# Design review: an antibody Fv against YoeB

A binder for this site on the putative mRNA interferase YoeB, from Methylobacter sp., faces a chemically mixed surface. Acidic and basic side chains lie among hydrophobic ones, largely on loops, so covering the nonpolar surface risks taking water away from a charge without offering it a partner.

Target sequence: MISFEQQGWEDYLFWQQTDKTKIKRINQLIRDIQRDPFDGIGKPEALRHGLTGLWSRRIDDEHRLIYSVNDKKIIIAQCRYHYGD

Starting Fv: VH: EVQLQESGPSLVKPSQTLSLTCSVTGDDDGKYKTSWIRKFPGNKLEYMGYIDVEDDEEYHPSLKSRISITRDTSKNQYYLQLNSVTTEDTATYYCARRSYAYWGQGTSVTVSS VL: DIVLTQSPATLSVTPGDSVSLSCRASQSVDMLVHWYQQKSHESPRLLIKYASQSLSGIPSRFSGSGSGTDFTLSINSVETEDFGMYFCQQKGESPYTFGGGTKLEIK

This is the structural model for those sequences.
């Protein structure tokens, strides 16, 4: 099950309207997260310093897909900029 | 079923480059990282690095100045190069895939004059 | 680098005993620990992934628990084929380090 937090959904819609290659990449990453949320493409990394439960995968040099995993539920928190921007 | 086989020289002289090949067979479609791990005498395992299907690489910081991991997708082969070896690089070298669910048989490498 | 400390270094048991092997991380790795068995002259074998997830083909007597810094591999009723080395590996932060191992041997 994939769900989006508000920021993640706004980022997704931003890309849908401005850059479809980013959408294609984000969809590829989401599909791979569903296969294995902790290992795969995009250099998955656990975020530290009080960000327990959040993970990052690389969209490109500027942008990251930030998500959490809870018992097979994947929640997309952000898919634009680096986390904390 | 995915099978991995390491190959390369069993003896390398100090200061030379160790070159190993991991050949992957079976229907894995190439979507997984390939990692290199070595086991030293005394049963200590060391993660060395990986390459993924997008050619992103990562290396253990202690090896970063002399390690290279590359691949040839047409042959489904993955390569380890370790430059400037010393006797401390004597180990059994493994390749592994799919979050380390599949390991090769290992290849023993001795670095000696 | 995150250091994994496995204890005990050697564990001598009789077949049929139940045992627990400890892996402690120098900082939190959430549940991102894998456990491996390695018998003499064999490649490592993944037993447990992500602290507690079982794998097809691994006997149910193997189980894992823990999160944060403290992790345990449990073997209920050790069998003769279980003797060998056991390693933990953390996948929380690169480099993905291994513990020093616990040798499980026959008493």
């Amino acid at each position: 099950m994939i769900s989006f937090e508000q920021q993640g959904w706004e980022d997704y819609l931003f890309w849908q309207q401005t850059d479809k290659t980013k959408i294609k990449r984000i969809n590829q990453l989401i599909r791979d997260i569903q296969r294995d949320p902790f290992d795969g493409i995009g250099k998955p990394e656990a975020l530290r310093h009080g960000l327990t439960g959040l993970w990052s995968r690389r969209i490109d040099d500027e942008h990251r897909l930030i998500y959490s995993v809870n018992d097979k539920k994947i929640i997309i928190a952000q898919c634009r900029y680096h986390y904390g921007d | 079923e995915v099978q991995l086989q390491e190959s390369g020289p069993s003896l390398v002289k100090p200061s030379q480059t160790l070159s190993l090949t991991c050949s992957v067979t079976g229907d894995d479609d190439g979507k997984y990282k390939t990692s290199w791990i070595r086991k030293f005498p005394g049963n200590k395992l060391e993660y060395m690095g990986y390459i993924d299907v997008e050619d992103d690489e990562e290396y253990h910081p202690s090896l970063k100045s002399r390690i290279s991991i590359t691949r040839d997708t047409s042959k489904n082969q993955y390569y380890l190069q370790l430059n400037s070896v010393t006797t401390e690089d004597t180990a059994t070298y493994y390749c592994a895939r799919r979050s380390y669910a599949y390991w090769g048989q290992g290849t023993s490498v001795t670095v000696s004059s | 680098d995150i250091v994994l400390t496995q204890s005990p270094a050697t564990l001598s048991v009789t077949p049929g005993d139940s045992v627990s092997l400890s892996c402690r991380a120098s900082q939190s790795v959430d549940m991102l620990v894998h456990w491996y068995q390695q018998k003499s002259h064999e490649s490592p074998r993944l037993l447990i992934k992500y602290a507690s997830q079982s794998l097809s083909g691994i006997p149910s007597r193997f189980s894992g628990s823990g999160s944060g810094t403290d992790f345990t591999l449990s073997i209920n009723s050790v069998e003769t084929e279980d003797f060998g080395m056991y390693f933990c590996q953390q996948k929380g932060e690169s480099p993905y380090t291994f513990g020093g191992g616990t040798k499980l041997e026959i008493k």

HC and LC mark the binder's heavy and light chains, numbered sequentially rather than by an antibody convention. All structures and binding effects here are model predictions, and experiments might show something different.

## Variant 1: HC Y50L + HC D56R + HC S99R + LC L32E

These four replacements are predicted to destabilize the complex severely. In the starting design, HC S99 hydrogen-bonds to target D39, HC D56 rests against target K43, and LC L32 covers target F38 and W55. The variant cannot be placed reliably, though arginine beside a lysine and glutamate against aromatic rings are both plausible liabilities. The starting design stays.

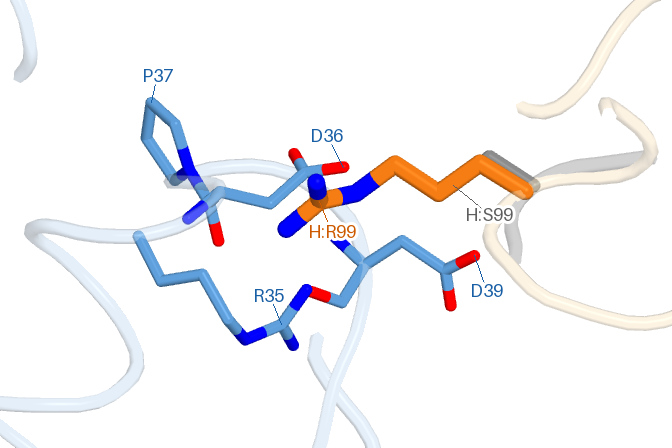
HC S99R overlaid on the earlier pose near target R35, D36 and D39, with the old side chain gray, the new one orange and target residues blue. Throughout, dashed lines are the polar contacts of just the one model drawn; the text goes by what most predictions agree on, which may be fewer bonds.

## Variant 2: HC Y32A + HC R98G + HC S99T + LC M31R

The predicted effect of this set is positive, and it becomes the best design so far. The contacts do not explain the gain. HC T99 trades serine's hydrogen bond to target D39 for glancing contact with target D36 and D39, and LC R31 loses methionine's contact with target F38. HC A32 has no stable partner, while HC G98 only grazes target D39.

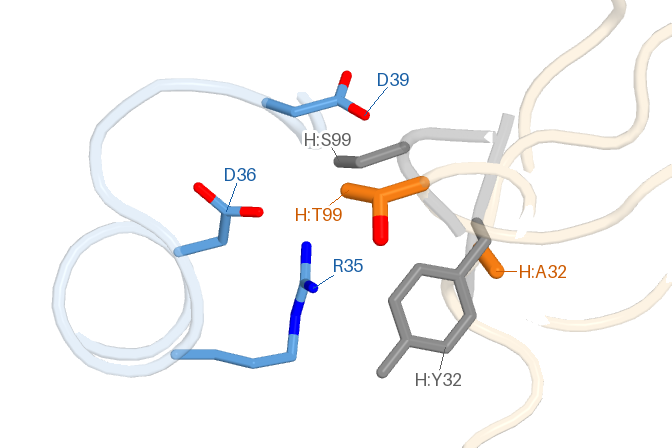
HC S99T and HC Y32A with target R35, D36 and D39.

## Variant 3: HC K33S

Serine at this CDR-H1 position is predicted to diminish binding sharply and is not kept. HC K33 forms a salt bridge with target D39 and lies against target G40. With serine, no dependable pose emerges. Since nothing else changes, lysine's charge, reach or both probably matter.

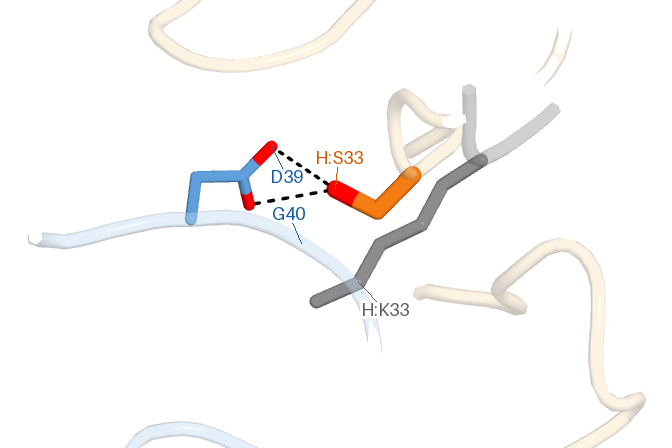
HC K33S beside target D39 and G40.

## Variant 4: HC G98E + LC Y50F

This pair is predicted to destabilize the complex and is dropped. LC Y50, in CDR-L2, hydrogen-bonds to target D36. Phenylalanine lacks the hydroxyl and instead lies against target F38 and W55, while HC E98 finds no partner. The pose shifts, and despite some new contacts, HC K33 loses its salt bridge and LC L32 leaves the target's aromatic patch. Either the missing hydroxyl or the added acid near target D39 could be responsible.

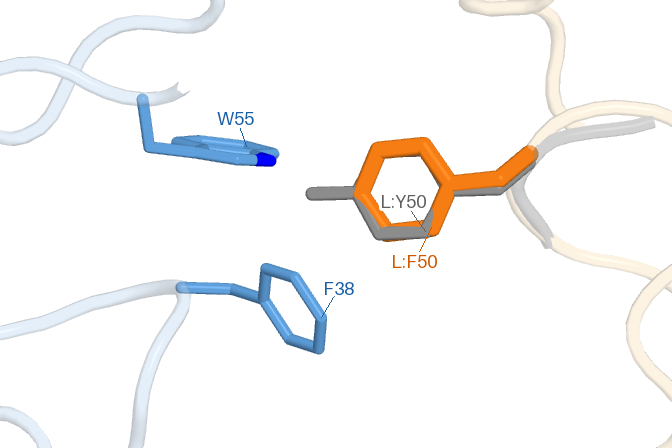
LC Y50F with target F38 and W55, the old binder overlaid on the new pose.

## Variant 5: HC D29E + LC Y50N

Together these replacements have a strongly negative predicted effect, and neither is kept. Beforehand, HC D29 pairs with target R35, and LC Y50 meets target D36 and F38. The new pose is too uncertain to interpret. Asparagine may be too small to stand in for tyrosine, but the longer acid could also contribute.

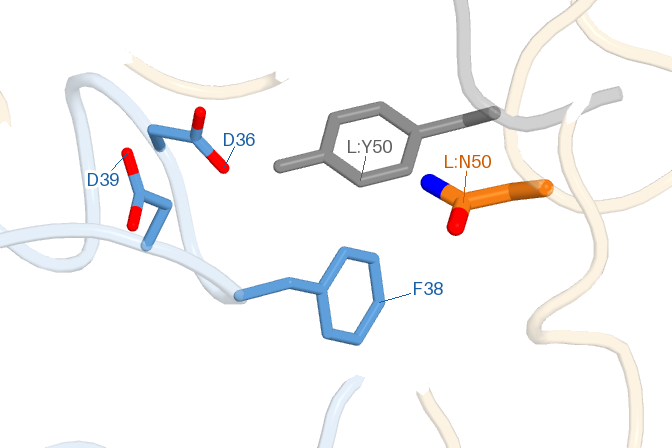
LC Y50N near target D36, F38 and D39.

## Variant 6: HC K33S + HC V53A + HC Y100L + LC L55M

This combination is predicted to diminish binding and is set aside. HC S33 hydrogen-bonds to target D39 in place of the salt bridge, and LC Y50 no longer rests against target D36. HC A53 brushes target I41 as valine does, and the other two positions make no lasting contact before or after. Neutral hydrogen bonds appear to be an incomplete substitute for the charge pair.

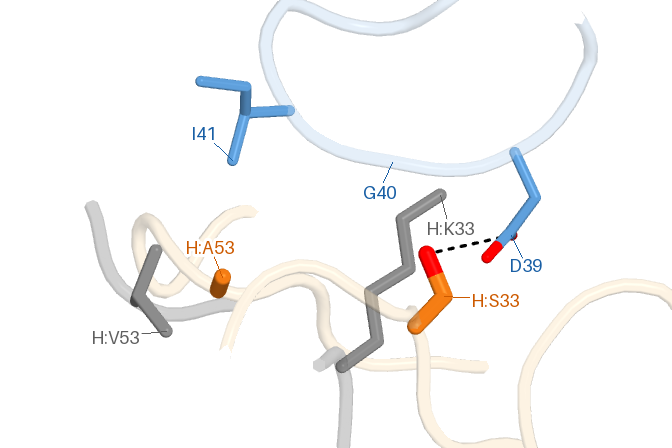
HC K33S and HC V53A with target D39, G40 and I41.

## Variant 7: HC K33S + HC D56N

The predicted effect of these two replacements is negative, so variant 2 remains the best design so far. HC N56 preserves aspartate's contact with target K43, and HC S33 hydrogen-bonds to target D39. That target acid loses its salt bridges to both HC K33 and LC K91, however, and HC E58 comes close to target E45. Lost attraction and added repulsion may both count.

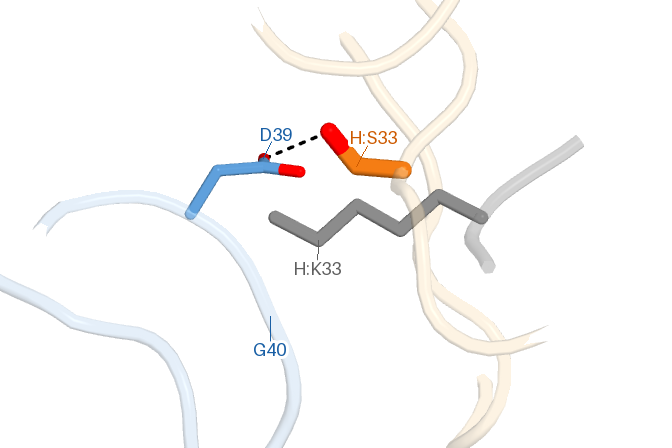
HC K33S with target D39 and G40.

## Variant 8: LC D30S

Serine here leaves predicted binding essentially unchanged and is not adopted. Neither side chain at this CDR-L1 position makes a lasting target contact, which fits the neutral result.

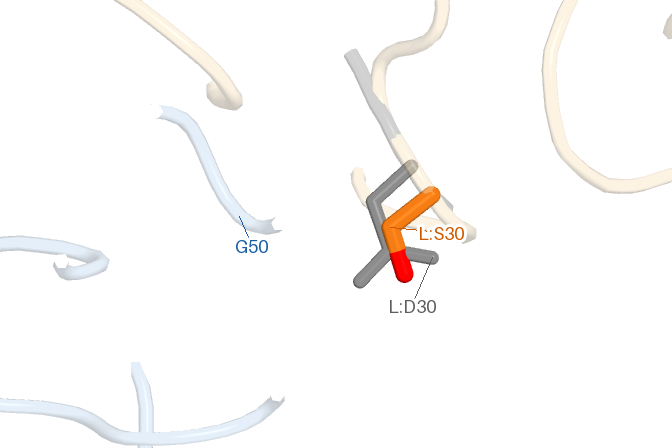
LC D30S shown with target G50.

## Variant 9: HC Y50R + LC L32F + LC Y50R + LC K91R

This set is predicted to destabilize the complex greatly and is discarded. It alters LC L32 on target F38 and W55, LC Y50 on target D36 and F38, and LC K91, which pairs with target D39. HC Y50 only skims target K43. Crowding or excess positive charge is plausible, but without a trustworthy pose the cause stays open.

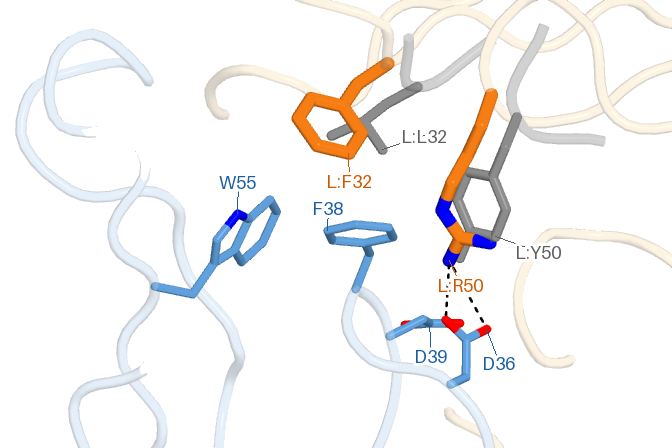
LC Y50R and LC L32F with target D36, F38, D39 and W55.

## Variant 10: LC G92L

Leucine at this CDR-L3 position is predicted to boost binding greatly, giving a new best design so far. Glycine makes no stable target contact, whereas leucine reaches target A46. The gain belongs to this replacement alone, and probably comes from burying nonpolar surface without adding a charge that needs a partner.

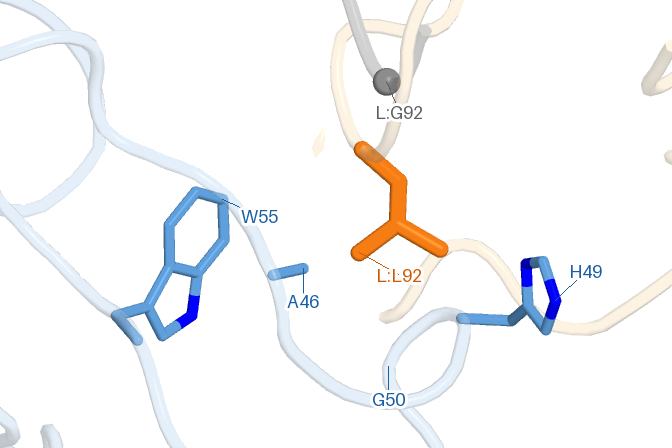
LC G92L among target A46, H49, G50 and W55.

## Variant 11: HC K33S + HC E57L

The pair has a negative predicted effect and is not carried forward. HC L57 keeps glutamate's backbone hydrogen bond to target K43, while HC S33 retains only faint contact with target D39. The missing salt bridge is the likelier cause.

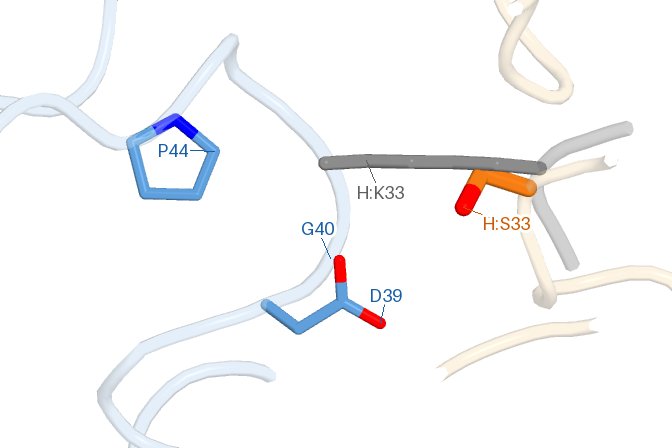
HC K33S near target D39, G40 and P44.

## Variant 12: HC E58D + HC A101E

These replacements are predicted to stabilize the complex, and both join the best design so far. HC position 58, in CDR-H2, grazes target K43 with either acid. HC position 101, in CDR-H3, has no consistent partner before or after. The contacts neither explain the gain nor show which replacement supplies it.

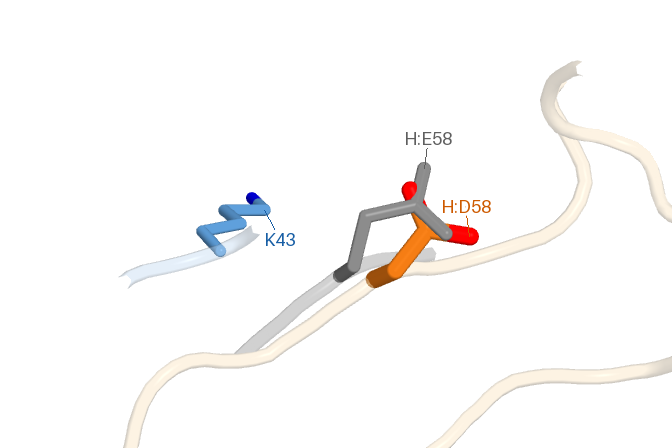
HC E58D beside target K43.

## Variant 13: HC K33S + LC S94R

Combining these two is predicted to diminish binding, and neither is retained. Unlike serine, LC R94 engages the target, lying along target K43 and hydrogen-bonding to the backbone of target P44. The salt bridge to target D39 disappears, though, and the pose moves. HC Y50 gains contacts while HC E54 loses target R25 and I41, and HC E57 loses its backbone bond. The new contacts apparently fail to repay those losses.

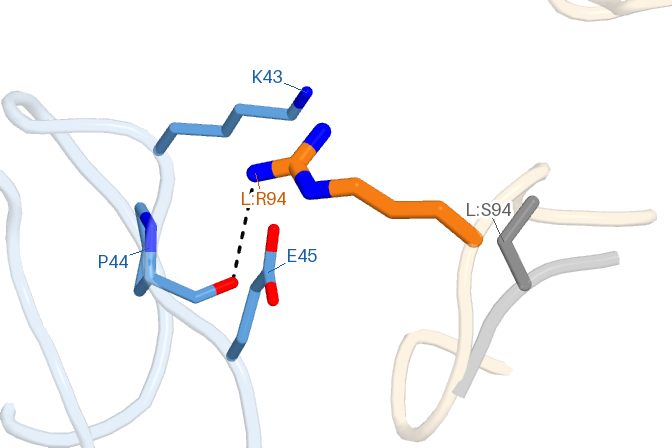
LC S94R with target K43, P44 and E45.

## Variant 14: HC E54L + HC T99G + LC R31Y + LC L32N

The predicted effect of this group is negative, leaving variant 12 in place. HC L54 still touches target R25 and I41 but cannot form glutamate's salt bridge. HC G99 loosens contact with target D39, LC Y31 loses the contact that arginine now makes with target F38, and LC N32 only skims target F38 and W55. LC L92 also leaves target A46 and G50. CDR-H2 gains contacts around target I41, but the losses, which cannot be separated here, seem to outweigh them.

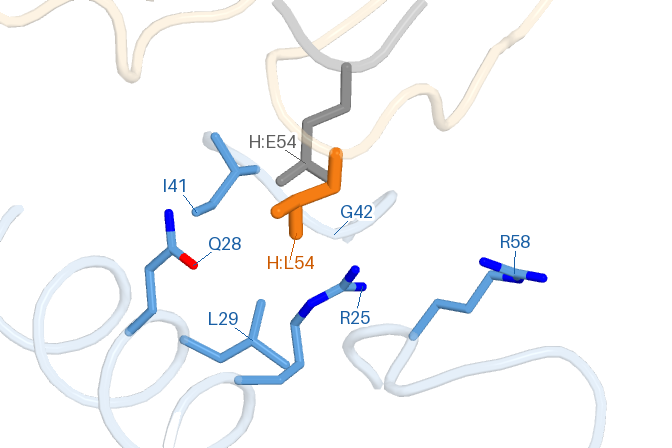
HC E54L among target R25, Q28, I41 and R58.

## Variant 15: LC R31Q

Glutamine has a neutral predicted effect, so arginine stays. LC R31 lies against target F38, and glutamine makes no persistent contact, suggesting that this interaction contributes little.

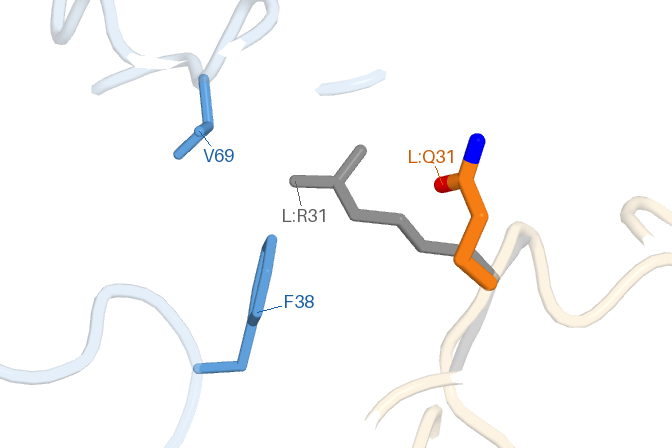
LC R31Q with target F38 and V69.

## Variant 16: HC G30D + HC K33S

These CDR-H1 replacements are predicted to destabilize the complex severely and are rejected. The salt bridge to target D39 is gone, and neither new residue holds a target contact. A new hydrogen bond from HC E54 to the backbone of target G42 does not appear to compensate. HC K33S alone is already very costly, so the role of HC G30D is unclear.

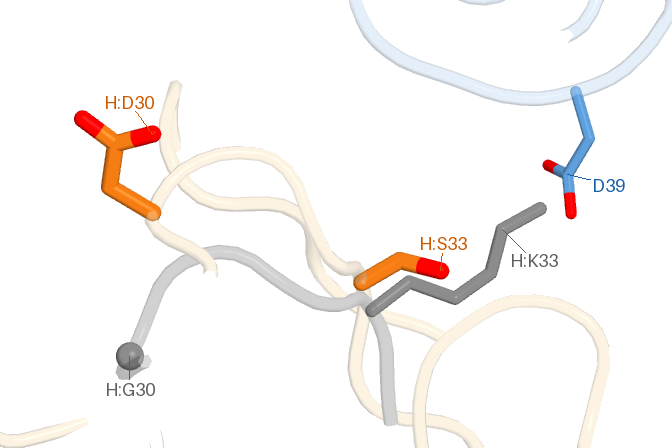
HC K33S and HC G30D with target D39.

## The resulting design

Variant 12 is the best overall, with predicted binding far better than that of the start. It carries HC Y32A + HC E58D + HC R98G + HC S99T + HC A101E + LC M31R + LC G92L.

Final Fv: VH: EVQLQESGPSLVKPSQTLSLTCSVTGDDDGKAKTSWIRKFPGNKLEYMGYIDVEDDEDYHPSLKSRISITRDTSKNQYYLQLNSVTTEDTATYYCARGTYEYWGQGTSVTVSS VL: DIVLTQSPATLSVTPGDSVSLSCRASQSVDRLVHWYQQKSHESPRLLIKYASQSLSGIPSRFSGSGSGTDFTLSINSVETEDFGMYFCQQKLESPYTFGGGTKLEIK

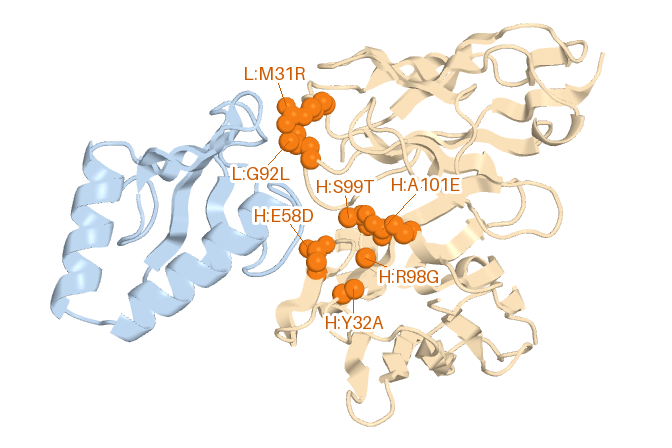
The whole final complex, with the target pale blue, the binder pale orange and side chains that differ from the start as orange spheres.

## What this target wants from a binder

The predictions favor lysine at HC 33, paired with target D39. Every variant with serine there fares worse, even when the serine forms hydrogen bonds. They also favor a nonpolar side chain at LC 92, where leucine covers target A46 and G50 and gives the only gain traced to a single replacement.

Other preferences rest on combined replacements and are less certain. Target F38 and W55 appear to suit leucine at LC 32, with tyrosine at LC 50 offering a ring to target F38 and a hydroxyl to target D36. Acids in CDR-H2 meet the target's basic residues: in the confidently modelled final interface, HC E54 pairs with target R25 and HC D56 with target R58. HC E57 adds a backbone hydrogen bond to target K43, and LC E93, never varied, hydrogen-bonds to target H49.

LC 30 tolerates serine and LC 31 tolerates glutamine. The predictions argue against removing the salt bridges to target D39 and R25, against polar or charged replacements at LC 32 and LC 50, and against treating a new contact as progress when established ones are lost with it.